# Nanobody substitutions at the PilT interface

The target is twitching motility protein PilT from Nostocales.

Target sequence: MGIIDAIQGNRVYLDTNIWIYALEGYPEYFQDLTQLFQRITQGDLTAVTSELSLAEALVKPFQNQNLRQQQIYKQFISNSKNLSVISISRDILIEASQLRANVNIKLPDAIHAATAKLTLCSTFLTNDKRFQSVPNISVVLLSQTYSP

Starting nanobody, numbered sequentially along the chain: DVQLVESGGGLVNPGGSLRLSCAASGRGFRYHNVGWFRQAPGKEREFVVAINYVGLTVDAVSLEGRFTISRDNAKNTVYLQINSLRPEDTAVYYCASALAGRYFDPFDASSYDYWGQGTLVTVSS

Backbone model:
Amino acid sequence: MGIIDAIQGNRVYLDTNIWIYALEGYPEYFQDLTQLFQRITQGDLTAVTSELSLAEALVKPFQNQNLRQQQIYKQFISNSKNLSVISISRDILIEASQLRANVNIKLPDAIHAATAKLTLCSTFLTNDKRFQSVPNISVVLLSQTYSP
Amino acid sequence: DVQLVESGGGLVNPGGSLRLSCAASGRGFRYHNVGWFRQAPGKEREFVVAINYVGLTVDAVSLEGRFTISRDNAKNTVYLQINSLRPEDTAVYYCASALAGRYFDPFDASSYDYWGQGTLVTVSS
């Protein structure tokens, strides 16, 4: 089934790899990502991500000294009508610490999960199976369409 | 293969607005990144704005946000809304596209594989 059928509610959290796939054009995800972002543009879904996603996405463009790709990620991962890019607040860091006390996940993953929880996202979209161990979070794996 | 046809150009007064259309035929256009470029008489072709296959946009900062791109995949059409038109916006406007891919640079005309024939926008002085 496509990603759209798996998404619950009207608020979806996008982790870093979703942004990378959307920008860099992976053919296996073209249909799912096009449908996802169309629903965001139409207002049928509100998307949430963290400023951490920008930081993670910029590493490779900085390593490659690719100034144009750096500008593209900065423009793509920014607040817009149906997309919120959430600052890493003290409350998010405290929640991330609590998650790490109970689940064996790394701090960046905990920040993503905490951001999704505190912004009341109904769905957490990722390709990282480790998020399935986080309690009280509805994880959808993009790999349900056989990603690597 | 994709074929692109621009329309909507014409003569407008300064301060006016105009909407250009880029209609596509061919397979897979909905997975193409699309850009608008313009070329004023005697000038080099320059980047205006682009929209990728999922609808995320980038623009030329020098144009001060006066150019807005959108796409309608159901109609295989991309639009360019030009507001607060100035005489220096007089140019032939070209729509261009390429299949989404890993090394695509929206600012670089050589990244685009398919081009329309252009539509002339003239802003009276």

All structures and effects described here come from a structure prediction model, and real binding may differ.

## The surface around target Phe30 and Phe76

The first design changes binder Tyr31 to Leu in CDR1 and Ala100 to Met in CDR3. Both original residues rest on target Phe30, and Tyr31 also meets Gln31. Swapped into the starting nanobody, the pair severely impairs predicted binding and is dropped. Leu31 keeps only Phe30, Met100 moves to Pro27, and binder Tyr53 loses its hydrogen bond to target Ala22. Methionine may be too long here, although either substitution could be responsible.

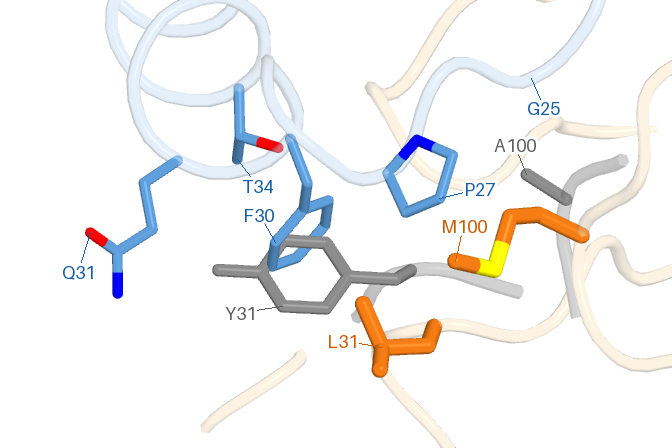
Tyr31 to Leu and Ala100 to Met near target Pro27, Phe30 and Gln31, with old side chains gray, new ones orange and target residues blue. Throughout, dashed lines are the polar contacts of just the one model drawn; the description keeps to bonds found in a majority of the models.

The next design combines Tyr53 to Ser in CDR2 with Ala100 to Gly and Gly101 to Pro. Tyr53 hydrogen-bonds to the target backbone at Tyr21 and Ala22 and lies against Ala22, Gly25 and Phe30. Ala100 meets Phe30, while Gly101 grazes Glu24 and Gly25. Under these substitutions, modelled binding is far worse, and the starting sequence remains the incumbent. The pose shifts: Ser53 keeps only Phe30, Gly100 makes no stable contact, and Pro101 settles on Gly25, Pro27 and Phe30. Serine is probably too short to replace tyrosine's backbone bonds.

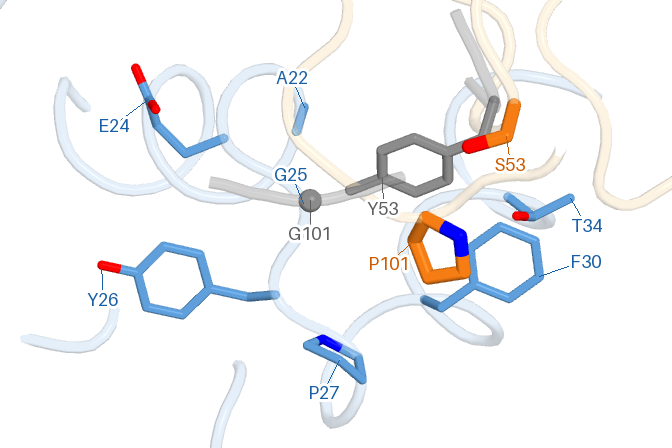
Tyr53 to Ser and Gly101 to Pro near target Ala22, Gly25, Pro27 and Phe30.

Leu56 to Arg and Val58 to Leu follow in CDR2. Leu56 sits against target Trp19, Phe37 and Phe76, and Val58 against Ile72, Gln75 and Phe76. All told, this variant is predicted to bind much more weakly and is discarded. The model finds no reliable placement for it. Forcing a charge into an aromatic patch is a plausible cause, though arginine is not tested alone.

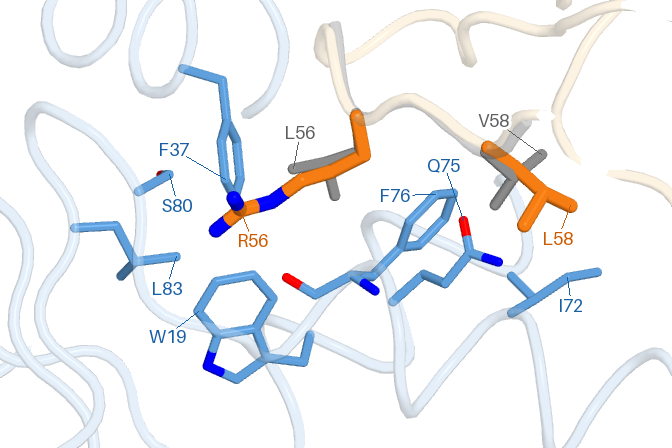
Leu56 to Arg and Val58 to Leu, overlaid on the earlier design's pose, near target Trp19, Phe37, Ile72 and Phe76.

## CDR3 and the target surface around Glu24

Gly101 to Arg replaces a CDR3 residue that only brushes target Glu24 and Gly25. In this model, the substitution appears to leave the nanobody better at binding, and the design becomes the incumbent. Arg101 itself makes equally little contact, but binder Tyr103 gains a backbone hydrogen bond to Glu24. Replacing a flexible glycine may help position the loop.

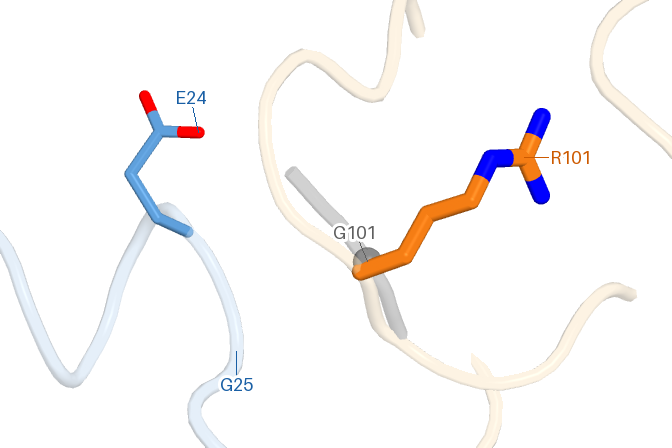
Gly101 to Arg beside target Glu24 and Gly25.

Val58 to Ala, Leu99 to Arg and Arg101 to Gly come next. In the incumbent, Val58 contacts target Gln75 and Phe76, Leu99 contacts Phe30, and Arg101 skims Glu24 and Gly25. If these substitutions are introduced, binding is expected to weaken sharply, so none is kept. Ala58 retains its partners, but Arg99 hardly reaches Phe30 and the Tyr103 bond to Glu24 disappears. Poorer nonpolar contact and a looser loop may both contribute.

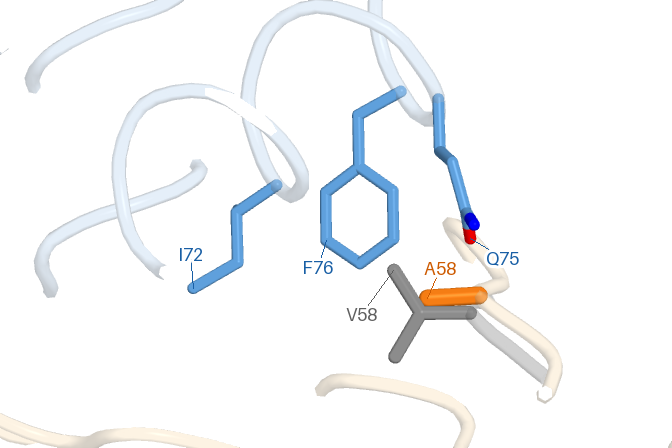
Val58 to Ala near target Ile72, Gln75 and Phe76.

Another design changes Tyr103 to Gly, Pro106 to Tyr and Asp108 to Ala. Tyr103 bonds to target Glu24 through its backbone, Pro106 rests on Ile72, and Asp108 is marginally in contact with Arg68. Per the model, binding rises relative to the incumbent, and all three are carried forward. Gly103 preserves the bond, which needs no side chain, and Ala108 stays peripheral. Tyr106 keeps Ile72, reaches Phe76 and hydrogen-bonds to the Leu23 backbone. Its broader coverage is a likely, though unisolated, source of the gain.

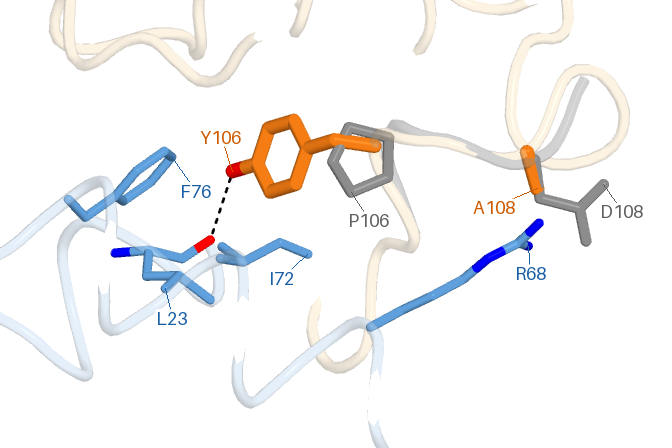
Pro106 to Tyr and Asp108 to Ala near target Leu23, Arg68, Ile72 and Phe76.

## The target's Trp19, Ile72 and Phe76 patch and its borders

Leu56 to Met, Arg102 to Phe and Ala108 to Ile are made together. Leu56 contacts target Trp19, Phe37 and Phe76. Arg102 lies against Glu24 and Tyr26, sharing a backbone hydrogen bond with Glu24, and Ala108 grazes Arg68. Placed in the incumbent, the set impairs predicted binding and is not retained. Met56 adds Ala22 and Ile108 engages Arg68, but Phe102 loses Tyr26 and binder Asn52 loses its hydrogen bond to Ala22. The added packing apparently fails to offset these losses.

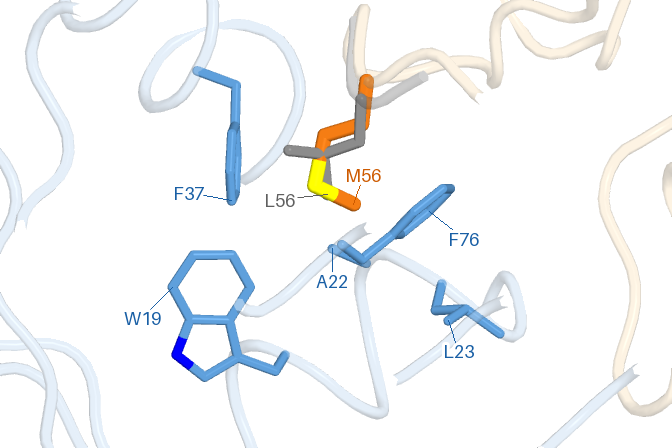
Leu56 to Met near target Trp19, Ala22, Phe37 and Phe76.

Tyr31 to Lys, Val58 to Phe and Phe107 to Tyr form the next design. Tyr31 meets target Phe30 and Gln31; Val58 meets Ile72, Gln75 and Phe76; and Phe107 meets Arg68, Gln71 and Ile72. With these substitutions, computed binding is worse, and the incumbent stands. Lys31 gives up Gln31, Phe58 trades Gln75 for Leu23, and Tyr107 loses Gln71. Binder Tyr53 also exchanges Ala22 for Tyr26, suggesting that the bulky Phe58 or its companions disturb the fit of CDR2.

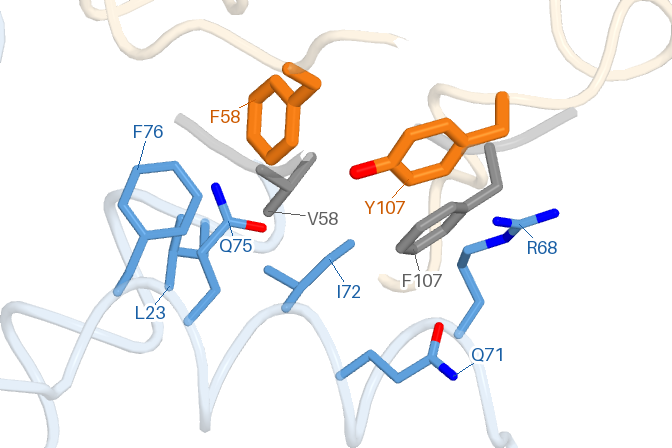
Phe107 to Tyr and Val58 to Phe near target Leu23, Gln71, Ile72, Gln75 and Phe76.

Val58 to Leu is then paired with Tyr106 to His. Both outgoing residues contact target Ile72 and Phe76; Val58 also touches Gln75, and Tyr106 bonds to the Leu23 backbone. Overall, the variant is predicted to bind more strongly and becomes the incumbent. Both new residues keep the same packing partners, while the Leu23 bond and binder Tyr53's bond to Ala22 vanish. These contacts do not explain the gain. Leucine's acceptability here does, however, point to Arg56 as the problem in the earlier pairing.

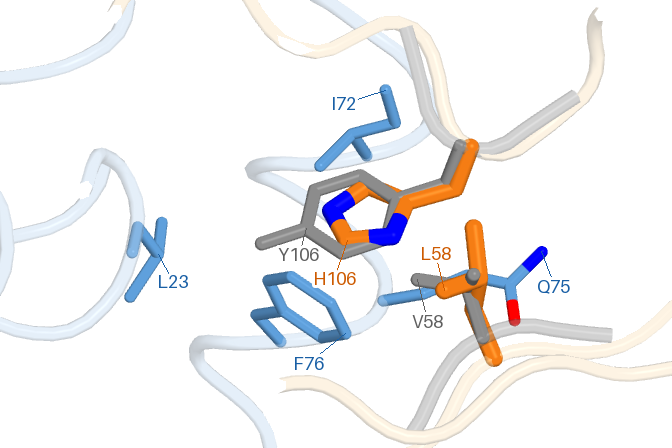
Val58 to Leu and Tyr106 to His near target Leu23, Ile72, Gln75 and Phe76.

The following design changes Asn52 to Met and Asp105 to Trp. Asn52 hydrogen-bonds to the target's Ala22 backbone and touches Phe76, while Asp105 forms a salt bridge with Arg68. These substitutions appear to leave the modelled nanobody far worse at binding, and both are dropped. Met52 contacts Leu23 and Phe76, and Trp105 spreads over Asn66, Arg68, Gln69 and Ile72, but neither preserves the original polar interaction. Binder Leu56 also loses Trp19, and Asp59 loses its backbone bond to Gln75. Extra bulk seems a poor replacement for matched polar groups.

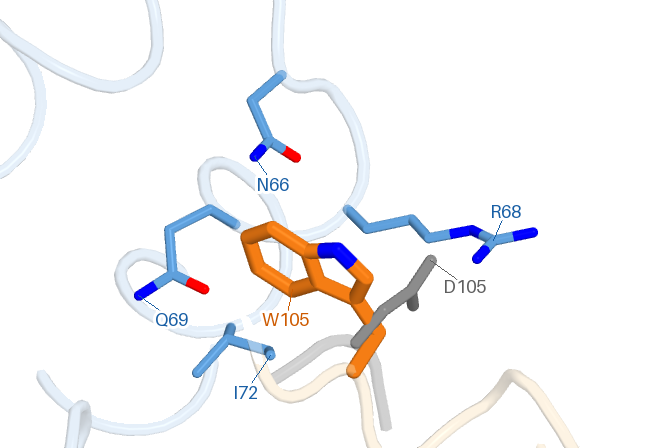
Asp105 to Trp near target Asn66, Arg68, Gln69 and Ile72.

Leu58 to Val accompanies Arg101 to Ser and Phe104 to Pro. Leu58 contacts target Ile72, Gln75 and Phe76; Arg101 now shares a backbone hydrogen bond with Glu24; and Phe104 skims Glu24, Gln69 and Ile72. If all three are made, binding is expected to weaken, so the incumbent stays. Val58 keeps the same partners and Pro104 meets Glu24, but Ser101 moves to Pro27, and both it and binder Gly103 lack their bonds to Glu24. Proline may constrain the loop unfavorably.

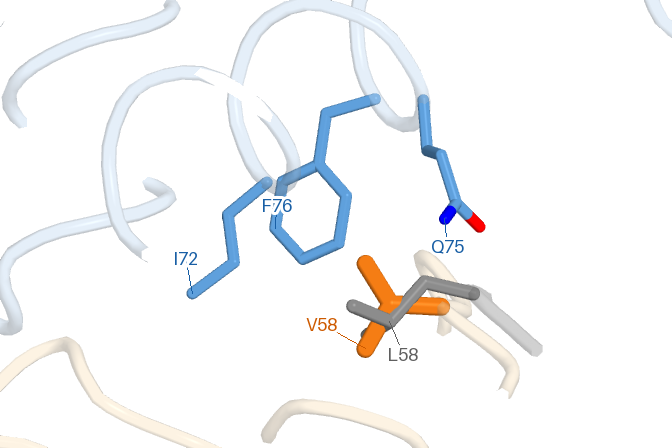
Leu58 to Val near target Ile72, Gln75 and Phe76.

## CDR3 between target Arg68 and Glu24

Leu99 to Met, Asp105 to Ser and Phe107 to Tyr alter three CDR3 contacts. Leu99 rests on target Phe30, Asp105 pairs with Arg68, and Phe107 spans Arg68, Gln71 and Ile72. The model puts binding below that of the incumbent, and the set is discarded. Met99 keeps Phe30, but Ser105 scarcely reaches Arg68 and Tyr107 again loses Gln71. The missing salt bridge is a likely contributor.

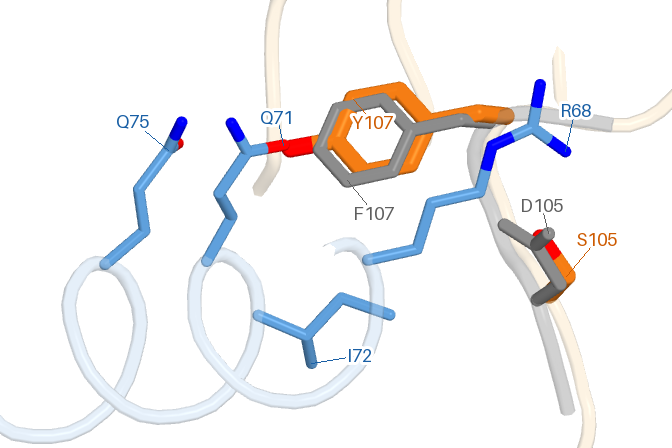
Phe107 to Tyr and Asp105 to Ser near target Arg68, Gln71 and Ile72.

Phe107 to Gln alone removes the ring lying across target Arg68, Gln71 and Ile72. Swapped into the incumbent, it impairs predicted binding and is not kept. Gln107 retains only Arg68, suggesting that this helix face prefers a broad nonpolar partner.

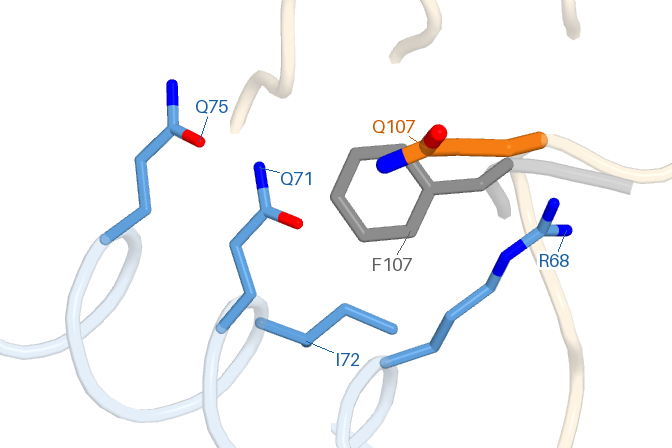
Phe107 to Gln near target Arg68, Gln71 and Ile72.

Arg101 to Asn replaces a residue bonded to target Glu24, backbone to backbone. Under this substitution, modelled binding is essentially unaffected, and the incumbent keeps Arg101. Asn101 lacks that bond and only brushes Glu24 and Gly25. The earlier benefit therefore probably reflects loop shape more than arginine's charge.

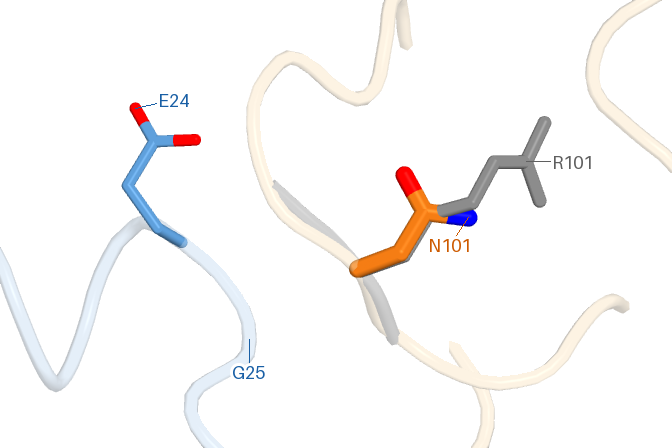
Arg101 to Asn beside target Glu24 and Gly25.

Asp105 to Tyr alters only the partner of target Arg68. All told, this variant is predicted to bind far more weakly and is dropped. Tyr105 leaves Arg68 and just grazes Ile72, while binder Leu56 loses Trp19 and Asp59 loses its bond to Gln75. As with tryptophan, losing the charge while adding bulk seems to unsettle CDR2 as well.

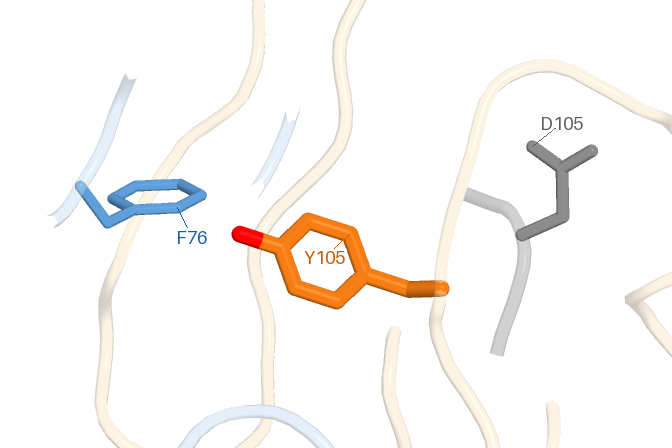
Asp105 to Tyr, with the old binder overlaid on the new pose and target Phe76 drawn.

## What the target wants from a binder

The best design carries Val58 to Leu, Gly101 to Arg, Tyr103 to Gly, Pro106 to His and Asp108 to Ala. It is predicted to bind far better than the starting nanobody, with a confidently modelled interface.

Final sequence: DVQLVESGGGLVNPGGSLRLSCAASGRGFRYHNVGWFRQAPGKEREFVVAINYVGLTLDAVSLEGRFTISRDNAKNTVYLQINSLRPEDTAVYYCASALARRGFDHFAASSYDYWGQGTLVTVSS

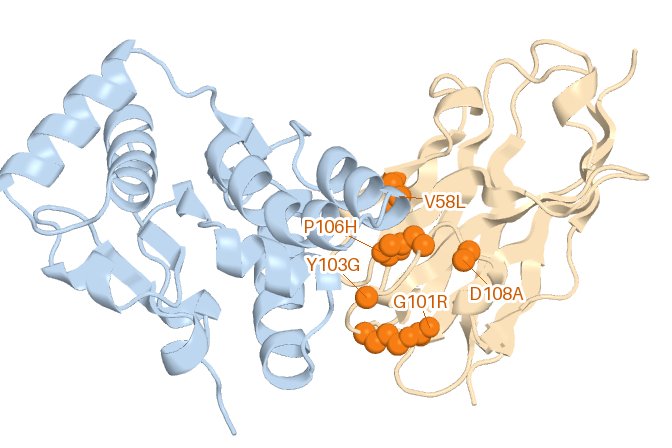
The whole final complex, with the target pale blue, the binder pale orange and side chains that differ from the start as orange spheres.

The predictions favor nonpolar coverage of the target's aromatic surface. Binder Leu56 sits against target Trp19, Phe37 and Phe76, while Leu58 and the ring of His106 cover Ile72 and Phe76. Binder Tyr31, Tyr53, Leu99 and Ala100 surround target Phe30. Most of these preferences are inferred from combined substitutions.

Single substitutions give firmer support for an acidic residue at binder position 105, opposite target Arg68, and a nonpolar ring at 107, across Arg68, Gln71 and Ile72. At 101, arginine is favored over glycine, and asparagine serves about equally well. The favored designs also keep hydrogen bonds from binder Asn52 and Tyr53 to the target backbone, and from the CDR3 backbone to Glu24.

The predictions argue against placing charge on the aromatic patches, shortening Tyr53, or trading the Asp105 salt bridge for bulk. Proline at binder positions 101 and 104 appears only in designs with weaker predicted binding.